Target, a DUF6922 domain-containing protein from the Microgenomates group: MAKLPSFLKRYFWDVKFSNLDSKKRSTYIIERLLELGNINALHWVFKKYPQTTIKQIICQSPALSKKTANFWSLILDIPKNQIRCLQPDFQKIHKAIWPY

Starting binder, a nanobody of 125 residues: DVQLVESGGGLVQPGGSLRLSCAASGRTSRISDMGWFRQAPGKAREFVVAIWLRFIYNDAVSLEGRFTISRDNAKNTVYLQINSLRPEDTAVYYCASGLYDNPDLPSSPSNVDYWGQGTLVTVSS

This is the structural model for those sequences.
């Protein structure tokens, strides 16, 4: 079981931290830390996972907030037209399901 | 291997400015973080500022916004702009790098993967 370092526990309040597997739950972990992580957590993410994997998750994730997706678009030089959650069609459908 | 070469140190009057440079050569694709430490006479080497991706991190309390780091990725070079220089800024300034496979931030000397030779900054009246 590929465990996470303990300093990340604060970001995973909604699950049993000791059960998180950094290989099997990589998408969930990356999404959470891209959204909420401080510099130490982000540094760990980018050292733990290939940058190509992180970019793919940013582009494809339905779970990232618009603010977070825009931020990482700028930081990693990802064209916004490649980011699913920033597309007009996605935002329209997403608002219909979750109107808030 | 990675080599780091600093330049730009010298003698400056209080209130003056200096721009330090650190050029990286060798296996530069392995570099993740680049930054600066300094060591005043008789003191421990202390972290000043570093840059990772587009994030800048520093010892915010001690620097009062007088130190600005920038990075030119095409030249594998980081710069440290030091403004409003004070006598207590007199130190040897060291370039430091962290490799992308090192999980620890190079904000502590023990976590730094490569050091430059240092460049002396002297602030005198």
């Amino acid at each position: 079981m590929a465990k996470l370092p303990s300093f990340l526990k604060r970001y995973f309040w909604d699950v049993k931290f000791s059960n998180l597997d950094s290989k099997k739950r990589s998408t969930y972990i990356i999404e959470r830390l891209l959204e909420l992580g401080n510099i130490n957590a982000l540094h760990w993410v980018f050292k733990k996972y290939p940058q190509t994997t992180i970019k793919q998750i940013i582009c494809q994730s339905p779970a990232l907030s618009k603010k977070t997706a825009n931020f990482w678009s700028l930081i990693l030089d990802i064209p916004k037209n490649q980011i699913r959650c920033l597309q007009p069609d996605f935002q329209k459908i997403h608002k219909a399901i979750w109107p808030y | 291997d990675v080599q780091l070469v600093e330049s730009g140190g010298g003698l400056v009057q209080p209130g003056g400015s200096l721009r330090l440079s650190c050029a990286a050569s060798g296996r530069t694709s392995r570099i993740s973080d680049m930054g600066w430490f300094r060591q005043a006479p008789g003191k421990a080497r202390e972290f000043v500022v570093a840059i990772w991706l587009r994030f800048i991190y520093n010892d915010a309390v001690s620097l009062e916004g007088r130190f600005t780091i920038s990075r030119d990725n095409a030249k594998n070079t980081v710069y440290l702009q030091i403004n409003s220089l004070r006598p207590e800024d007199t130190a040897v300034y060291y370039c430091a790098s962290g490799l992308y496979d090192n999980p620890d931030l190079p904000s502590s000397p023990s976590n730094v993967d490569y050091w430059g030779q240092g460049t002396l900054v002297t602030v005198s009246s």

The site is mostly helical. It combines hydrophobic target residues (Ile39, Leu42, Phe46, Phe71, Trp72, Leu74, Ile75 and Leu76) with polar ones (Asn40, His43, Lys47, Gln51 and, in a loop, Asp77). The nanobody meets it with its three variable loops, CDR1, CDR2 and CDR3. Numbering runs sequentially along each chain and follows no antibody scheme.

All structures and binding outcomes here are predictions, with no measured affinities behind them. Each candidate is made from the baseline, the best design so far, and compared with it.

## Candidate 1: Tyr57 to Ile

Binder Tyr57, in CDR2, only grazes the target's Ile39. Changing it to Ile is predicted to destabilize the complex, and the baseline stands. The variant has no reliable binding pose. So faint a contact hardly explains the loss, although the aromatic ring may help to support the loop.

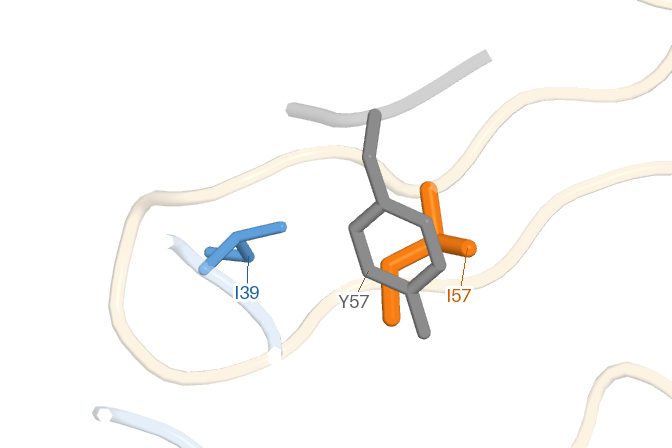
Tyr57 to Ile beside target Ile39, with the old side chain in gray, the new one in orange and the target in blue. Here and below, any dashes link polar atoms that lie close in one sampled model; a bond that most other predictions lack is treated as absent in the text.

## Candidate 2: Asp33 to Asn, Leu99 to Asn

In CDR1, Asp33 lies against target His43, hydrogen-bonds to it and forms a salt bridge with target Lys47. In CDR3, Leu99 hydrogen-bonds to Lys47 through its backbone. With Asn at both positions, the candidate is expected to be a weaker binder and is dropped. It cannot be placed confidently on the target. Losing the charge at 33 is a plausible cause, but either mutation could be responsible.

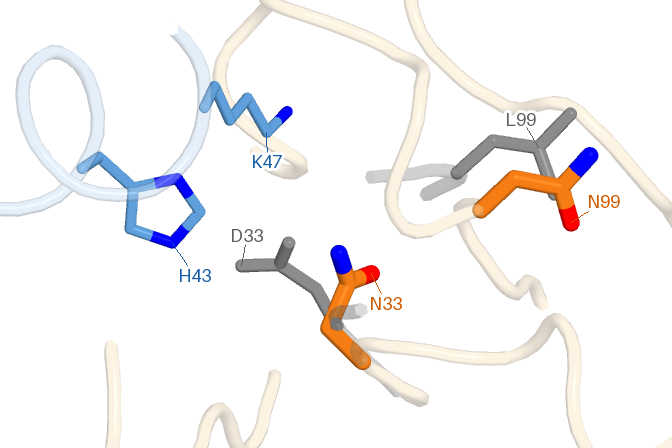
Asp33 to Asn and Leu99 to Asn, with target His43 and Lys47.

## Candidate 3: Leu53 to Ile

Leu53 of CDR2 rests against the target's Phe46 and Ile75. Its isomer Ile is predicted to diminish binding, so Leu stays. No dependable pose emerges. Since size and hydrophobicity are conserved, shape probably matters: Ile branches closer to the backbone and may fit this spot less well.

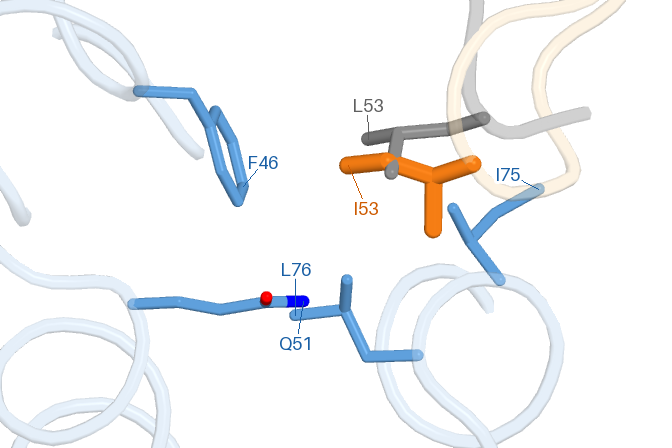
Leu53 to Ile, with target Phe46, Gln51, Ile75 and Leu76.

## Candidate 4: Asp33 to Asn, Tyr57 to Thr

This candidate replaces Asp33, the partner of target His43 and Lys47, together with Tyr57, which brushes target Ile39. The combination is predicted to be damaging and is set aside. Its placement is uncertain. Both positions have been changed in earlier unfavorable candidates, so the loss cannot be assigned to either.

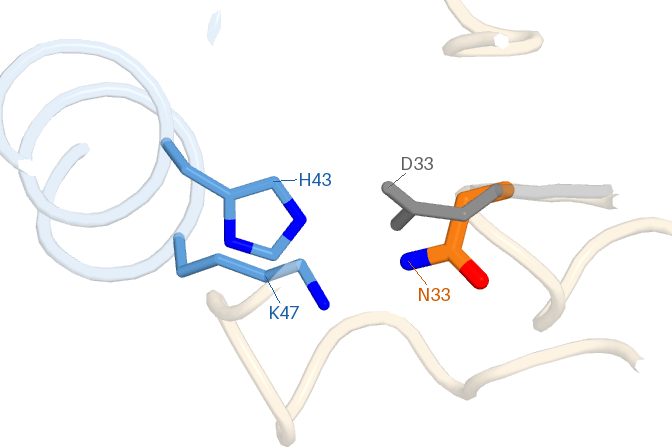
Asp33 to Asn near target His43 and Lys47, with the variant laid onto the baseline's pose.

## Candidate 5: Phe55 to Asp

In CDR2, Phe55 sits among the target's Ile39, Phe71 and Trp72. Asp at this position is predicted to destabilize the complex, leaving the baseline unchanged. The model finds no convincing pose. A carboxylate would have to shed water to enter this hydrophobic patch, probably without a partner to repay the cost.

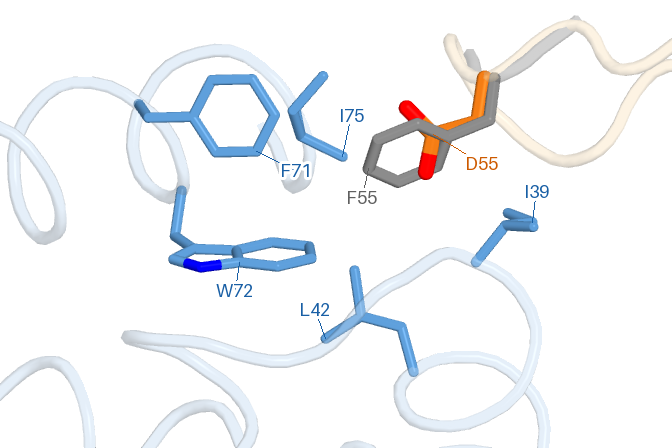
Phe55 to Asp, with the variant laid onto the baseline's pose, near target Ile39, Leu42, Phe71, Trp72 and Ile75.

## Candidate 6: Tyr100 to Arg

Tyr100, in CDR3, makes only glancing contact with target Lys47. The mutation to Arg is predicted to be tolerated but brings no gain, and Tyr is kept. Arg100 is just as peripheral, which may be why a positive charge near the lysine costs nothing evident.

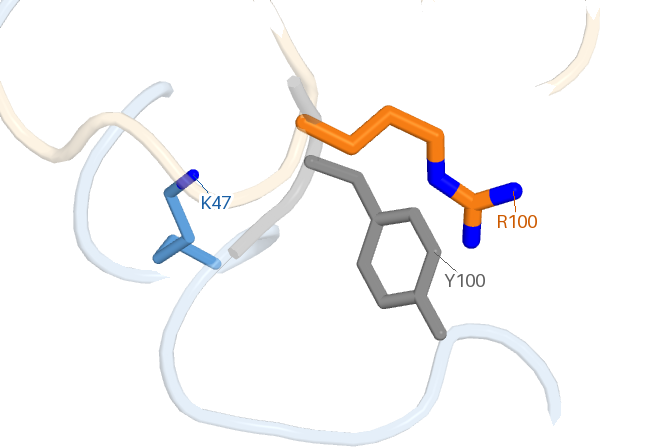
Tyr100 to Arg, with target Lys47.

## Candidate 7: Asp33 to Tyr

Here Asp33, with its hydrogen bond to target His43 and salt bridge to Lys47, is mutated alone. The Tyr variant is expected to be a weaker binder and is discarded. It lacks a trustworthy pose. Tyr adds bulk and removes the charge. Together with the Asn candidates, this suggests that a small acidic side chain suits the position.

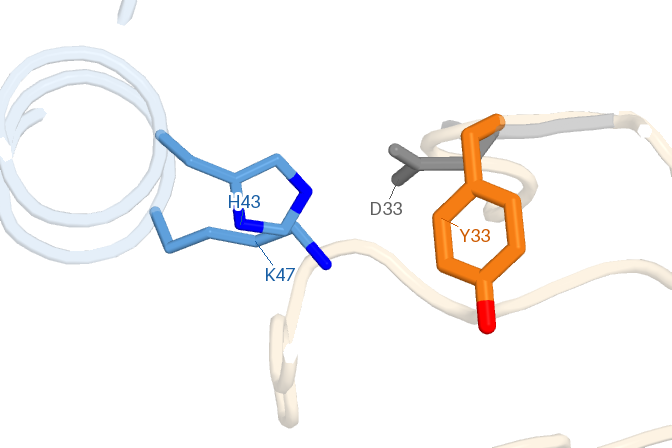
Asp33 to Tyr near target His43 and Lys47, with the variant laid onto the baseline's pose.

## Candidate 8: Phe55 to Glu, Leu99 to Glu

Phe55 contacts target Ile39, Phe71 and Trp72, while the Leu99 backbone bonds to target Lys47. Making both Glu is predicted to diminish binding, and neither mutation is retained. The binding mode becomes uncertain. A charge in the hydrophobic patch could account for this, as with Asp55, though the part played by Glu99 is unknown.

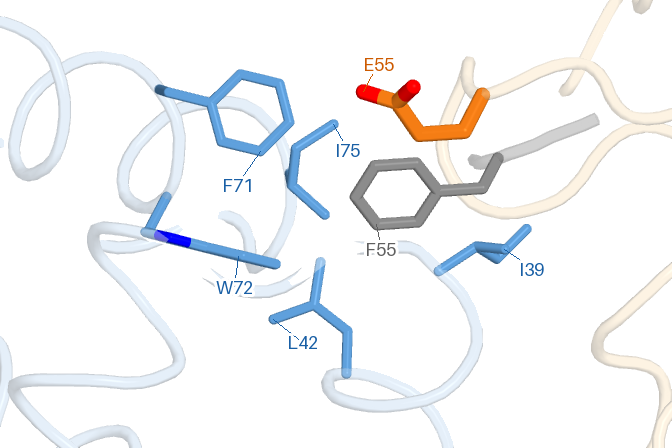
Phe55 to Glu, with target Ile39, Leu42, Phe71, Trp72 and Ile75.

## Candidate 9: Trp52 to Phe

Trp52 of CDR2 spans the target's Ile39, Leu42, His43 and Phe46. With Phe in its place, predicted binding is about the same, so the baseline keeps Trp. The smaller ring holds on to His43 and Phe46 but gives up Ile39 and Leu42. Binder Phe55 now reaches Leu42, which may compensate.

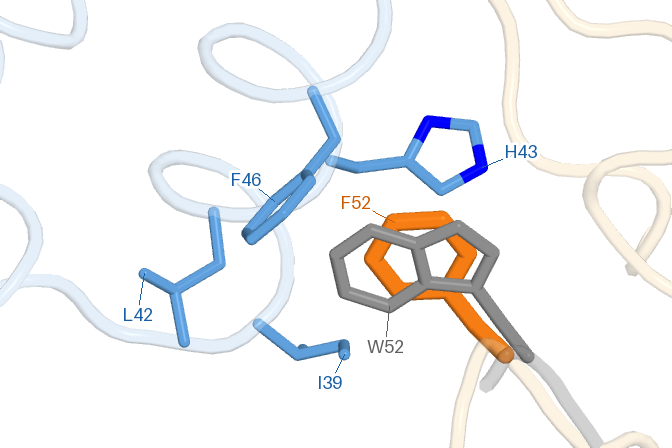
Trp52 to Phe, with target Ile39, Leu42, His43 and Phe46.

## Candidate 10: Asp104 to Glu

Asp104, in CDR3, is at the fringe of target His43. Lengthening it to Glu is predicted to be neutral and is not carried forward. Glu104 has the same charge and the same marginal contact, so the interface probably changes little.

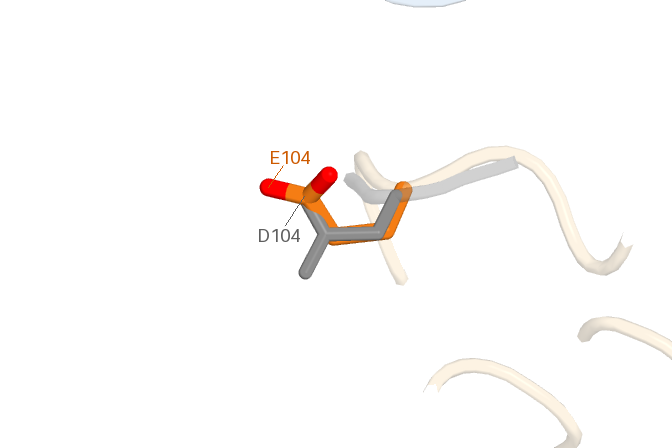
Asp104 to Glu, with no target residue close enough to be drawn.

## Candidate 11: Leu105 to Pro

Leu105 of CDR3 leans on target His43. Pro is predicted to be damaging here, and Leu remains. No pose can be assigned with confidence. Proline both shortens the side chain's reach and constrains the backbone, and either effect could disturb the loop's fit.

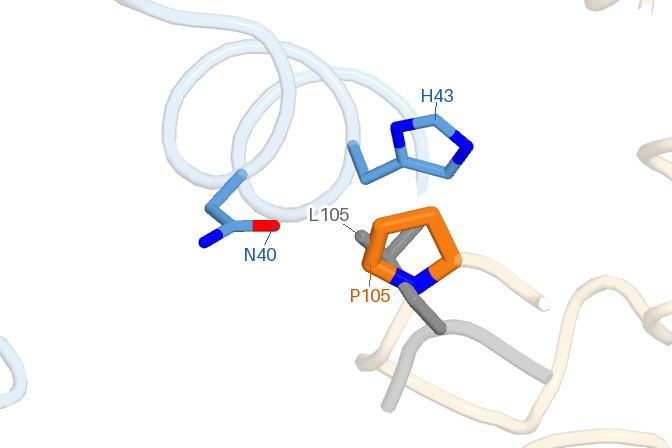
Leu105 to Pro, with target Asn40 and His43.

## Candidate 12: Trp52 to Gln, Pro103 to Thr

Trp52 covers target Ile39, Leu42, His43 and Phe46, whereas Pro103 in CDR3 just skims His43 and Lys47. Mutating them to Gln and Thr is predicted to destabilize the complex, so the baseline holds. The pose is unresolved. Because Phe is tolerated at 52, losing the aromatic ring is a reasonable suspect, but removing the proline may also loosen CDR3.

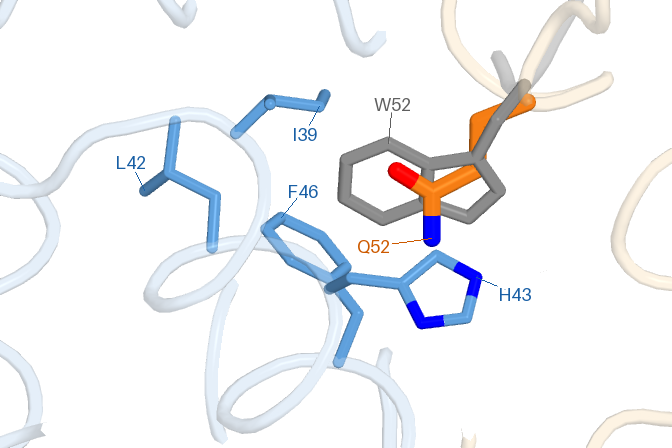
Trp52 to Gln, with the variant laid onto the baseline's pose, near target Ile39, Leu42, His43 and Phe46.

## Candidate 13: Phe55 to Ile

Phe55, the neighbor of target Ile39, Phe71 and Trp72, now becomes Ile. This mutation is predicted to boost binding greatly, and the candidate becomes the baseline. Ile55 keeps Phe71 and Trp72 and exchanges Ile39 for Ile75, while binder Tyr57 settles against Ile39. Unlike Asp and Glu, Ile preserves the patch's hydrophobic character, and its compact shape may let the loop seat better than Phe does.

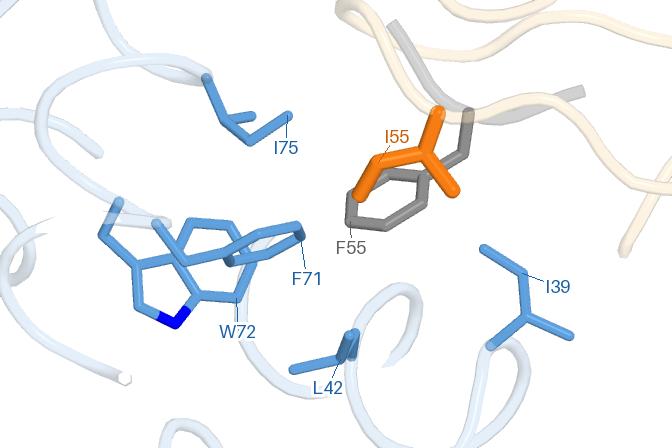
Phe55 to Ile, with target Ile39, Leu42, Phe71, Trp72 and Ile75.

## Candidate 14: Arg54 to Lys

In the new baseline, Arg54 of CDR2 hydrogen-bonds to the backbone of target Leu74 and lies along Ile75, but lacks its original salt bridge to Asp77. Lys is predicted to be advantageous and joins Ile55 in the baseline. It keeps the Leu74 and Ile75 contacts and restores the salt bridge. Its smaller charged tip may be easier to position between the backbone and the carboxylate.

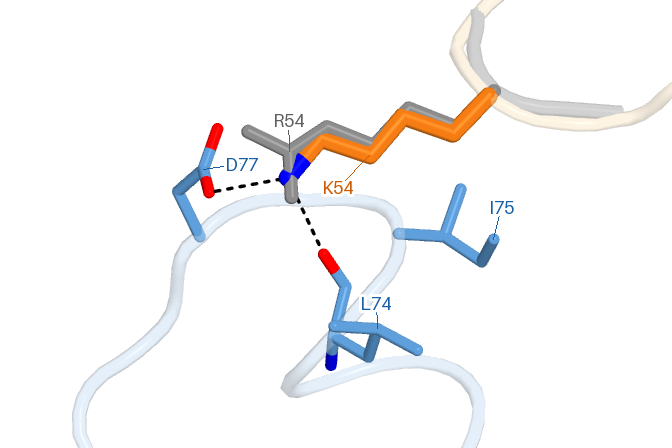
Arg54 to Lys, with target Leu74, Ile75 and Asp77.

## Candidate 15: Ser32 to Thr, Lys54 to Leu

Ser32, in CDR1, lightly touches target His43, and Lys54 engages Leu74, Ile75 and Asp77. The double mutant is expected to be a much weaker binder and is rejected. Leu54 retains Ile75 but loses both the hydrogen bond and the salt bridge. Thr32 grazes target Lys47, and binder Asn102 gains a backbone hydrogen bond to that lysine. The lost polar contacts at 54 are the likeliest cause, although Thr32 is not tested separately.

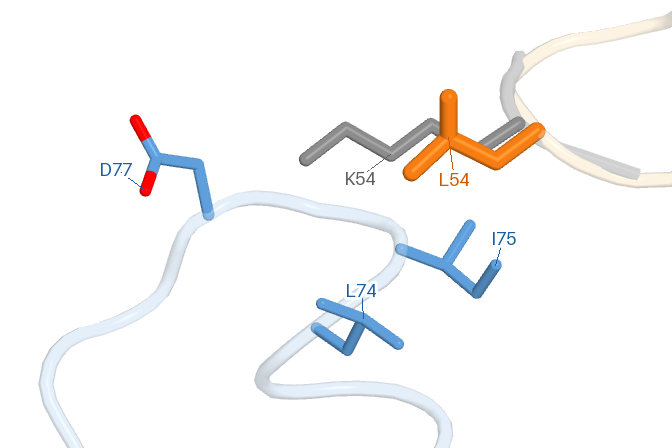
Lys54 to Leu, with target Leu74, Ile75 and Asp77.

## Candidate 16: Asn102 to Ser, Pro106 to Leu

Both positions are in CDR3. In the baseline, Asn102 only brushes target Lys47, and Pro106 has no lasting target contact. Together, the mutations are predicted to stabilize the complex, and both are adopted. Ser102 stays marginal and Leu106 makes no persistent contact either. Elsewhere, binder Leu53 reaches target Leu76, Ile55 reaches Ile39 and Tyr57 reaches His43. A change in loop shape may let CDR2 sit more closely, but neither mutation can be credited alone.

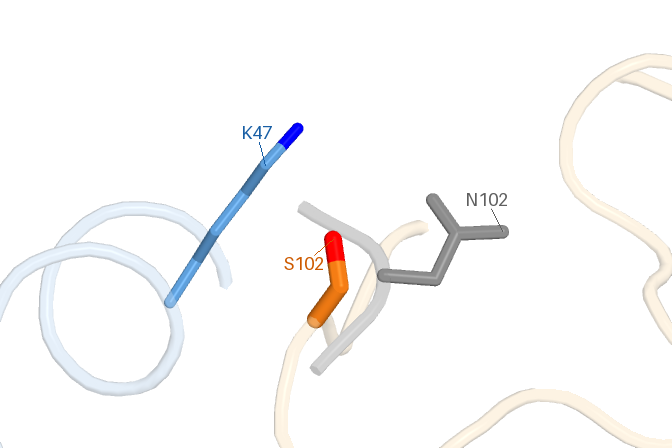
Asn102 to Ser near target Lys47, with the old binder laid onto the new pose.

## The resulting design

Candidate 16 is the best design overall: DVQLVESGGGLVQPGGSLRLSCAASGRTSRISDMGWFRQAPGKAREFVVAIWLKIIYNDAVSLEGRFTISRDNAKNTVYLQINSLRPEDTAVYYCASGLYDSPDLLSSPSNVDYWGQGTLVTVSS

It carries Arg54 to Lys, Phe55 to Ile, Asn102 to Ser and Pro106 to Leu. It is expected to be a far stronger binder than the starting nanobody, with moderate confidence in the modelled interface.

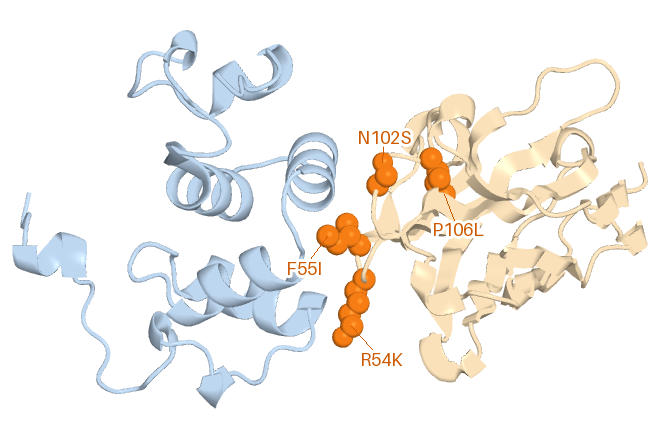
The final complex, with the target in pale blue, the binder in pale orange and the side chains that differ from the start as orange spheres.

## What the target wants

The predictions favor a hydrophobic CDR2 fitted closely to the target's helices. That means an aromatic residue at binder position 52 (Trp or Phe) against target His43 and Phe46, Leu at 53 against Phe46, Ile75 and Leu76, Ile at 55 against Ile39, Phe71 and Ile75, and Tyr at 57 against Ile39 and His43.

Around this core, they favor a positive side chain at 54, preferably Lys, to bind the target's Leu74 backbone and Asp77, and Asp at 33 to hydrogen-bond with His43. In CDR3, Leu105 covers target Ile39, Asn40 and His43, and Ser102 and Leu106 are favored as a pair. The final model also has binder Tyr100 hydrogen-bonded to Gln51, Pro103 against Phe46 and Lys47, and Asp104 in a salt bridge with Lys47, although 100 and 104 tolerate substitution in the starting design.

The predictions argue against an acidic residue at 55, Ile at 53 or 57, Tyr at 33 and Pro at 105. On the less direct evidence of paired mutations, they also disfavor Asn at 33, Gln at 52 and Leu at 54.